The target was thioredoxin from Psittacicella: MSNFVHELKDAEFNEKVTNKDANLGLVLVDFWAHWCGPCLQLAPFVEEVAEKLQGKVTVYKYEVFPEENQEARVLHGVRNIPTILLFKDGVLVDRRVGCLESNNVEELLTFVEKHL

The starting binder was this nanobody, numbered sequentially along its chain: QVQLQESGGGLVQAGGSLRLSCAASGGTSSIQAMAWFRQAPGKAREFAAGINVRDGRTDYEDSVKGRFTISRDNAKNTMYLQMNSLKPEDTAVYYCAASRLYFLEGLDPEEDYFYWGKGTQVTVSS

Co-folded model of the target and the binder:
């Protein structure tokens, strides 16, 4: 289990991601599935971002299967995986679809850091 | 790098049939979806048919439903489009497209396909 990337379920989504009154800061949500090869290729880079940006961004992974994790995915328009959403103080501020083109964590760091 | 090669285009009379093929190579184990898009002269490129590689789910544009059948041979990494009852309106360049994204809903959003062939011309004469 990762010390830097935490599991997230629909029941927790408002409390941990979208509650505008909770001073949540910058939150990254990685939408993925165990059987999704490209998701698994992205995962180490998400871990590295979470570790490097400790204290600056909270990083979750949201498994889109099994079916009980559907509400947040549908509400925020996640039609494909892997997809990363960034929320700032409960408001969706950016999204990124797909793997890293460069196989380099710097692409993902840049994506996150522009919202700090 | 995924590479896509279309074949099977040509000239056919209205009411006729053609079968298009798209062979995929280079990193093909990560492909999750494949599709055919088409572009008629002077028009925007549009979705025709798509197939989910993992579960075989298919989608079709309404104008081709019942006439076109998409299929895939997983062992050969080749997608096919059987086009029957062709109409002059089906005249277009047909593009093979592929994605490493798993599509949770419809297969039709063009912006979610990242690998593209060069296209093959289909011309349907009256």
């Amino acid at each position: 289990m990762s010390n830097f990337v935490h599991e997230l379920k629909d029941a927790e989504f408002n409390e941990k991601v979208t509650n505008k009154d909770a001073n949540l800061g910058l939150v990254l949500v990685d939408f993925w599935a165990h059987w999704c090869g490209p998701c698994l290729q992205l995962a180490p880079f998400v871990e590295e971002v979470a570790e490097k940006l400790q204290g600056k961004v909270t990083v979750y992974k949201y498994e889109v299967f099994p079916e009980e994790n559907q509400e947040a995915r549908v509400l925020h328009g996640v039609r494909n995986i892997p997809t990363i959403l960034l929320f700032k103080d409960g408001v969706l501020v950016d999204r990124r679809v797909g793997c890293l083109e460069s196989n380099n964590v710097e692409e993902l760091l840049t994506f996150v850091e522009k919202h700090l | 790098q995924v590479q896509l090669q279309e074949s099977g285009g040509g000239l056919v009379q209205a009411g006729g049939s053609l079968r298009l093929s798209c062979a995929a190579s280079g990193g093909t184990s990560s492909i999750q979806a494949m599709a055919w898009f088409r572009q008629a002269p002077g028009k925007a490129r549009e979705f025709a048919a798509g197939i989910n590689v993992r579960d075989g789910r298919t989608d079709y544009e309404d104008s081709v439903k019942g006439r076109f059948t998409i299929s895939r041979d997983n062992a050969k990494n080749t997608m096919y489009l059987q086009m029957n009852s062709l109409k002059p309106e089906d005249t277009a360049v047909y593009y093979c497209a592929a994605s490493r994204l798993y599509f949770l809903e419809g297969l039709d959003p063009e912006e979610d396909y990242f690998y593209w062939g060069k296209g093959t011309q289909v011309t349907v004469s009256s």

None of these binders was made or tested; every structure and binding effect is a prediction.

## Mutant 1

We began with two changes to the binder: R to Y at position 54, in CDR2, and G to R at position 106, in CDR3. R54 had rested on the target's W35 and hydrogen-bonded to its backbone, while G106 had no lasting contact.

Predicted affinity increased, and both changes were kept. Y54 still lay against W35, and R106 found no steady partner. Pairing aromatic rings may have helped, though the two changes were not separated.

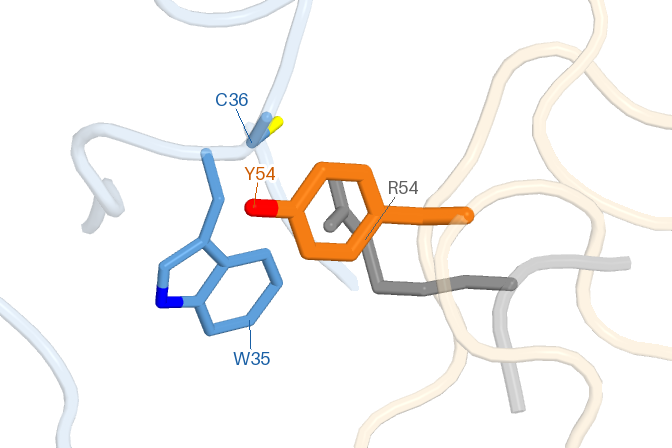
R to Y at position 54 beside target W35 and C36, with the old side chain gray, the new one orange and target residues blue. Throughout, dashed lines are the polar contacts of just the one model drawn; the discussion ignores those that don't recur across predictions.

## Mutant 2

Next came D to L at position 112, in CDR3, where the aspartate formed a salt bridge with the target's R79.

This was predicted to impair binding and was dropped. L112 only grazed target N80, and the binder's E111 also lost its bridge to R79. Binder E105 gained contact with that arginine, apparently too little to replace the charge pairing.

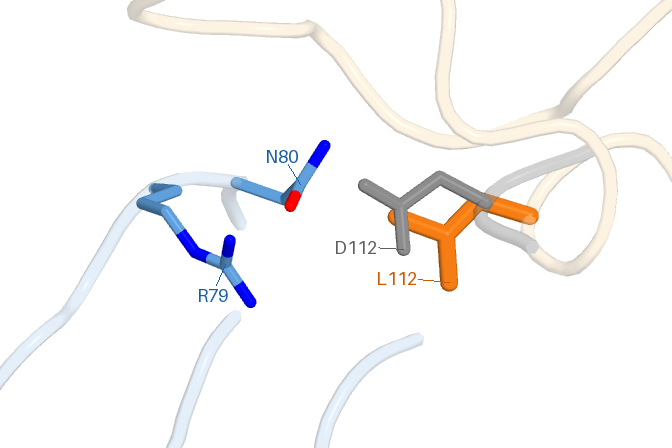
D to L at position 112, near target R79 and N80.

## Mutant 3

Here three changes came together: Y to F at position 54 and, in CDR3, L to M at position 101 and Y to R at position 102. On the target, Y54 had touched W35, and L101 had touched N80 and V97. Y102 had lain against W35 and I81, with a main-chain hydrogen bond to I81.

Predicted affinity fell sharply, leaving mutant 1 the best design so far. The binder could not be placed reliably, so no contacts explained the loss.

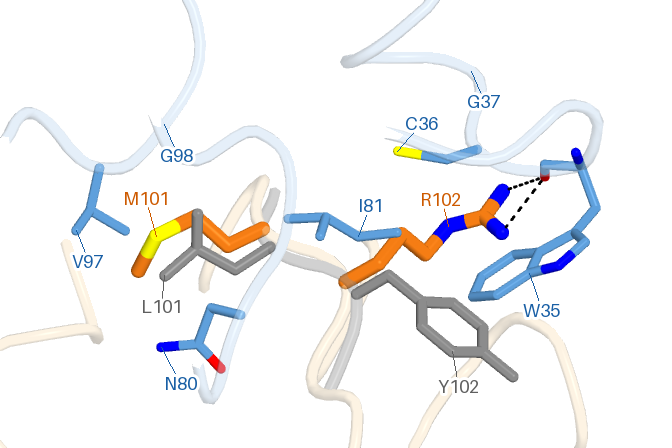
Y to R at position 102 and L to M at position 101, with target residues including W35, N80, I81 and V97.

## Mutant 4

Over in CDR1, the change was S to F at position 30. The serine had just brushed the target's P38.

The mutant was predicted to bind better and became the best design so far. F30 settled against Q41, on a target helix. Presumably the large ring covered surface that serine was too short to reach.

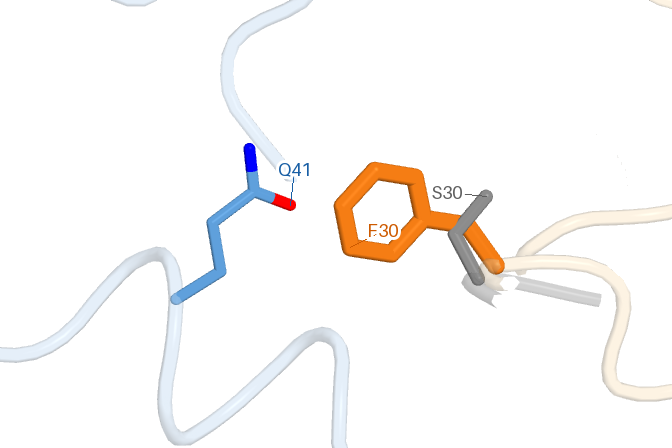
S to F at position 30, beside target Q41.

## Mutant 5

D to L at position 112 then returned, with F30 in place. Here the aspartate both bridged to target R79 and hydrogen-bonded to N80.

The result was a large decrease in predicted affinity, so D112 stayed. Leucine hardly reached N80, binder E111 lost its bridge to R79, and binder L104 came away from target I81. The lost polar bonds probably mattered more than the contact F30 gained with target P38.

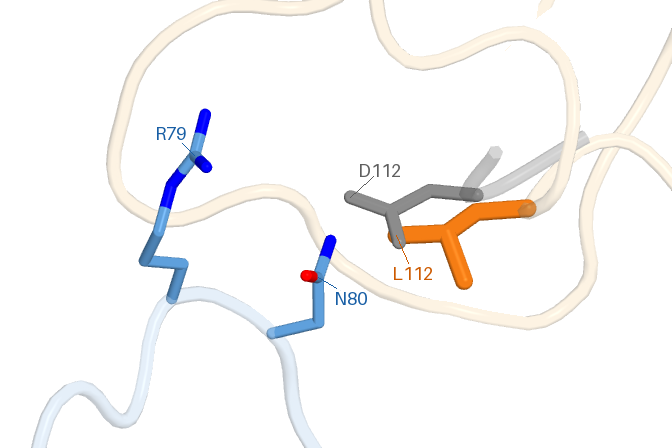
D to L at position 112, with target R79 and N80.

## Mutant 6

This one combined F to Y at position 30, L to S at position 101 and Y to R at position 115. F30 had touched target Q41, L101 had touched N80 and V97, and Y115, in CDR3, had hydrogen-bonded to the target's E101.

Together they were predicted to impair binding, and none was kept. Yet the new contacts looked attractive. Y30 added target C99, E101 and a hydrogen bond to N103, S101 hydrogen-bonded to N80, and R115 formed a salt bridge with target E101. Against that, the hydrophobic contact with V97 vanished, and binder R100 approached the target's similarly charged R96. Either might have outweighed the gains.

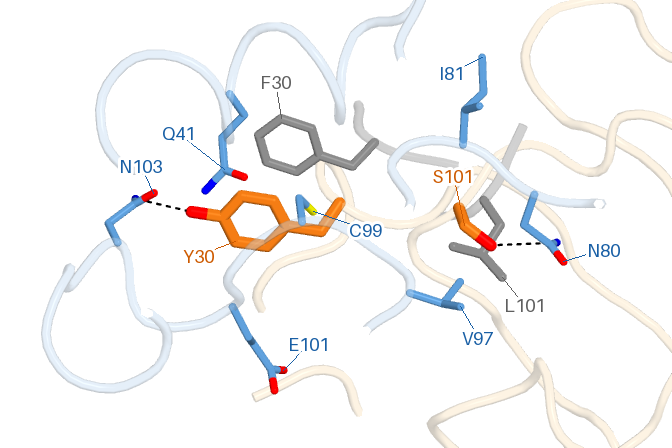
L to S at position 101 and F to Y at position 30, with target residues including Q41, N80, V97 and N103.

## Mutant 7

Back in CDR2, we had Y to S at position 54, where the tyrosine leaned on target W35.

Predicted affinity decreased, and the tyrosine was retained. Serine made no stable contact, which suggested that this position needed enough bulk to reach the tryptophan.

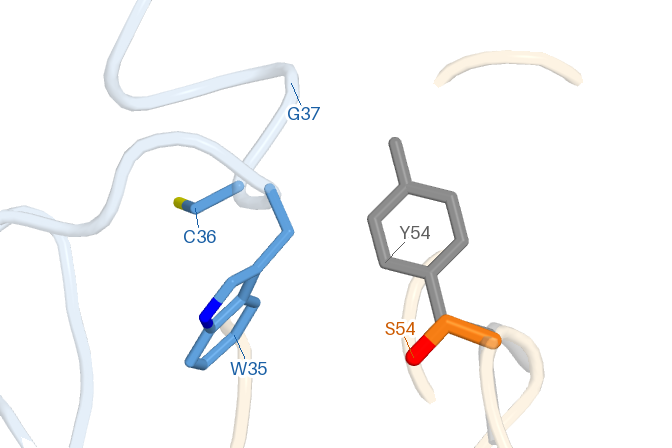
Y to S at position 54, near target W35, C36 and G37.

## Mutant 8

The next pair was L to I at position 101 and F to G at position 103, both in CDR3. L101 had sat against target N80 and V97, while F103 only skimmed R79 and N80.

Binding was predicted to be much weaker, and mutant 4 remained the best design so far. No dependable bound structure emerged. Glycine may have loosened the loop, or isoleucine's branching may have strained it, but those were guesses.

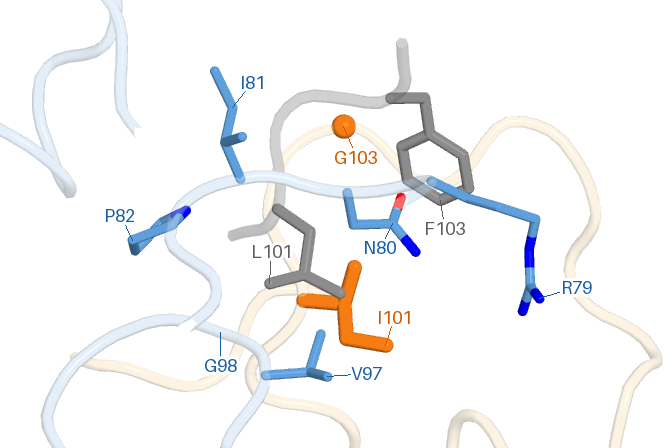
L to I at position 101 and F to G at position 103, with target residues including R79, N80 and V97.

## Mutant 9

Then came L to I at position 104. This CDR3 leucine nestled among target V64, R73, R79, N80 and I81, and its backbone hydrogen-bonded to that of R79.

The change lowered predicted affinity and was discarded. Isoleucine kept the backbone bond but lost V64 and I81, although binder F30 gained target G37 and P38. The two side chains have the same size, so shape was the likely issue: isoleucine branches closer to the backbone.

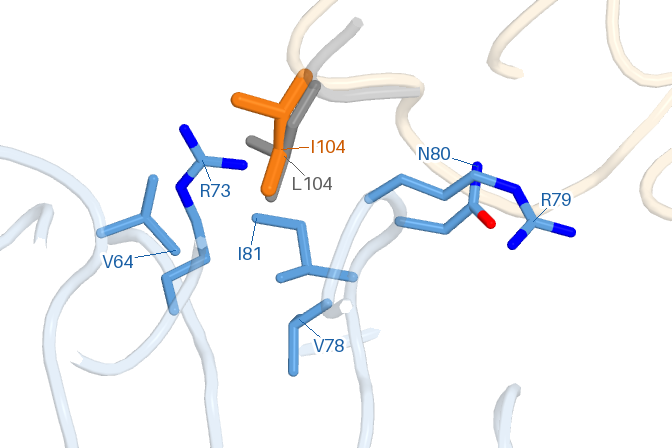
L to I at position 104, among target V64, R73, V78, R79, N80 and I81.

## Mutant 10

Now D to L at position 112 was paired with F to Q at position 114, also in CDR3. D112 had bonded to target R79 and N80, and F114 had no consistent contact.

Predicted affinity rose, and both changes were carried forward. L112 again scarcely met N80, binder E111 again lost R79, and binder L104 exchanged target I81 for V78. Only Q114 distinguished this from mutant 5, so it made the difference alongside L112. It had no steady target partner, however, and the contacts did not explain the gain. An effect on loop shape was one possibility.

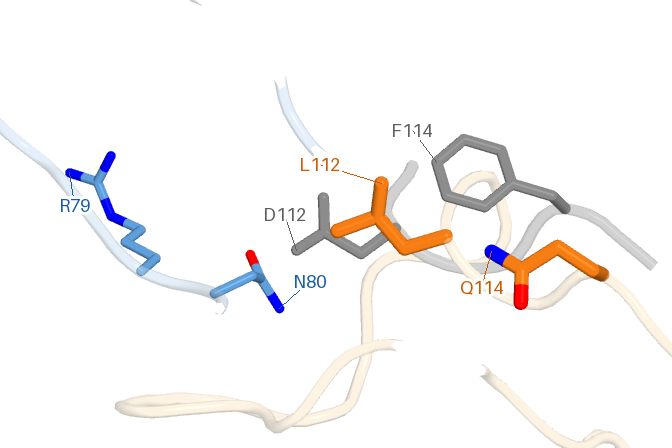
D to L at position 112 and F to Q at position 114, with target R79 and N80.

## Mutant 11

Here the single change was Y to Q at position 102. The tyrosine had contacted target W35 and I81 and paired backbones with I81.

This was predicted to impair binding severely, so Y102 stayed. Glutamine preserved the I81 interactions but lost W35, and binder L104 slipped off target V78 and N80. The backbone bond was seemingly not enough without a ring against the tryptophan.

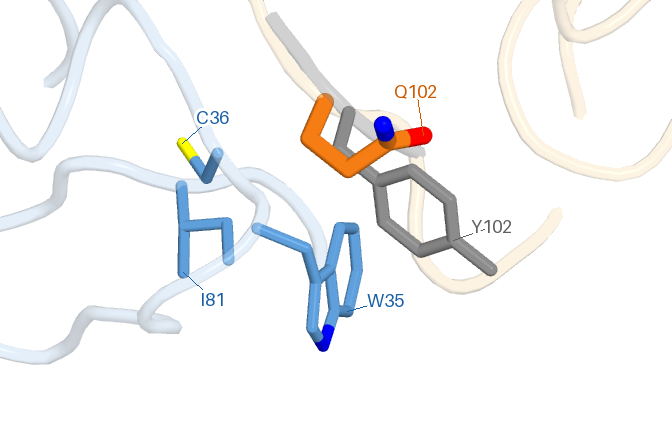
Y to Q at position 102, beside target W35, C36 and I81.

## Mutant 12

We moved on to L to Q at position 104. By now the leucine touched target V64, R73, V78, R79 and N80, still with its backbone bond to R79.

Predicted affinity dropped steeply, and mutant 10 remained the best design so far. The mutant's placement was too uncertain to read contacts from, but a polar amide plausibly suited this partly hydrophobic site poorly.

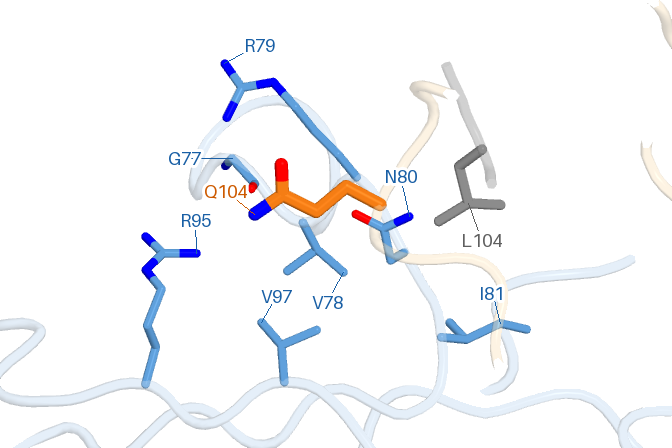
L to Q at position 104, overlaid on the earlier design's pose, with target residues including V78, R79, N80 and I81.

## Mutant 13

Three CDR3 changes arrived together: R to H at position 100, L to F at position 104 and E to D at position 105. R100 had touched target P38 and C99 and hydrogen-bonded to Q41. L104 had occupied the site around target V64 and R79, and E105 had formed salt bridges with R73 and R79.

The combination was predicted to improve binding and became the best design so far. H100 kept P38 and C99 but lost the Q41 bond, and D105 gave up the salt bridges. F104 held the backbone bond and traded V78 for I81, while binder Y102 gained a backbone hydrogen bond to target N80. The phenyl ring may have filled its site better, though no change was isolated.

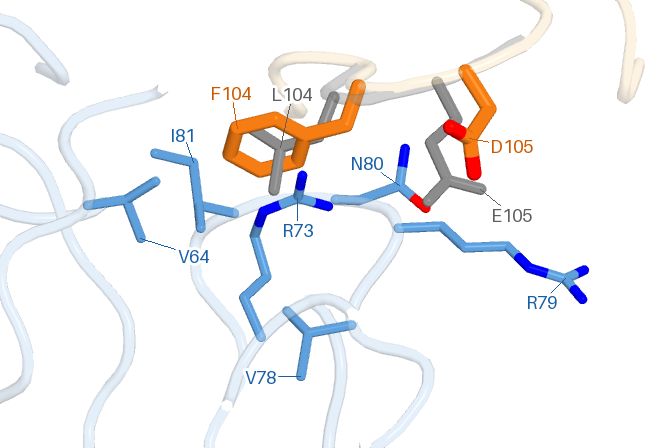
L to F at position 104 and E to D at position 105, with target residues including V64, R73, R79 and I81.

## Mutant 14

Next were L to I at position 101 and F to S at position 103. L101 still lay on target N80 and V97, with F103 at the fringe of R79 and N80.

A large loss of predicted affinity followed, and neither change was kept. I101 added target G98 and S103 hydrogen-bonded to N80, but binder Y102 and F104 both lost their hold on N80. As with mutant 8, the pair may have disturbed the loop carrying those aromatic residues.

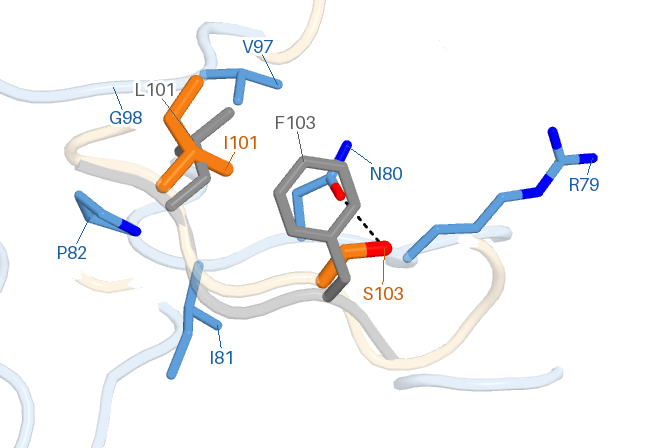
L to I at position 101 and F to S at position 103, with target residues including N80, V97 and G98.

## Mutant 15

This mutant joined L to N at position 101 with L to V at position 112. L101 had covered target N80 and V97, whereas L112 made only glancing contact with N80.

Predicted affinity decreased greatly, and the pair was set aside. There was no trustworthy complex to inspect, but losing the hydrophobic side chain beside V97 was a reasonable suspect.

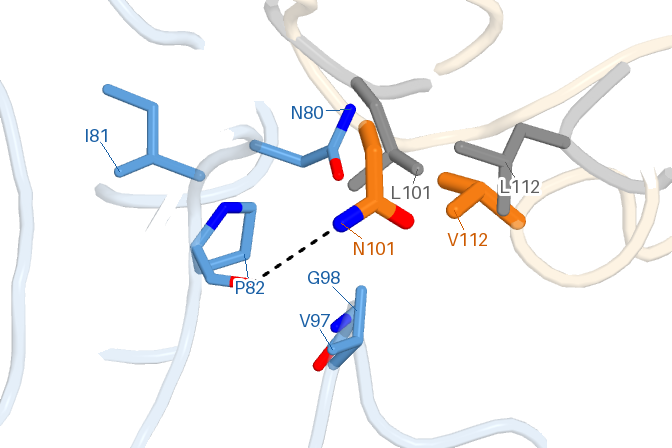
L to N at position 101 and L to V at position 112, with target residues including N80, I81 and V97.

## The resulting design

The best design overall was mutant 13, with a confidently modelled interface and much higher predicted affinity than the start. It had acquired F30, Y54, H100, F104, D105, R106, L112 and Q114.

Its sequence was: QVQLQESGGGLVQAGGSLRLSCAASGGTSFIQAMAWFRQAPGKAREFAAGINVYDGRTDYEDSVKGRFTISRDNAKNTMYLQMNSLKPEDTAVYYCAASHLYFFDRLDPEELYQYWGKGTQVTVSS

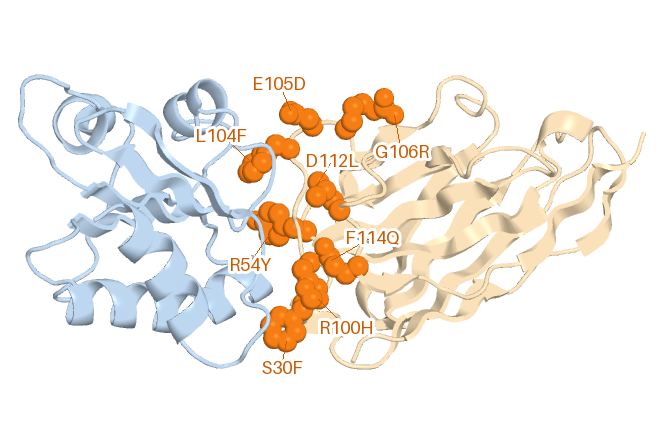
The whole final complex, with the target pale blue, the binder pale orange and side chains that differ from the start as orange spheres.

So what did this target want? The predictions favored a CDR3 that paired its backbone with target R79 and I81 and presented large side chains: leucine at position 101 against N80 and V97, tyrosine at 102 against W35 and I81, and phenylalanine or leucine at 104 reaching V64. Around that core, they favored aromatic rings at binder position 30, by target Q41, and at 54, by W35. Binder Q32 and H100 added contact with target P38.

They disfavored serine at binder position 54, glutamine at 102 or 104, and isoleucine at 104. Every mutant replacing L101 or F103 also fared worse, though always with other changes present. Removing the acid at 112 was favored only alongside Q114, and new polar bonds did not rescue mutants that lost packing in the core.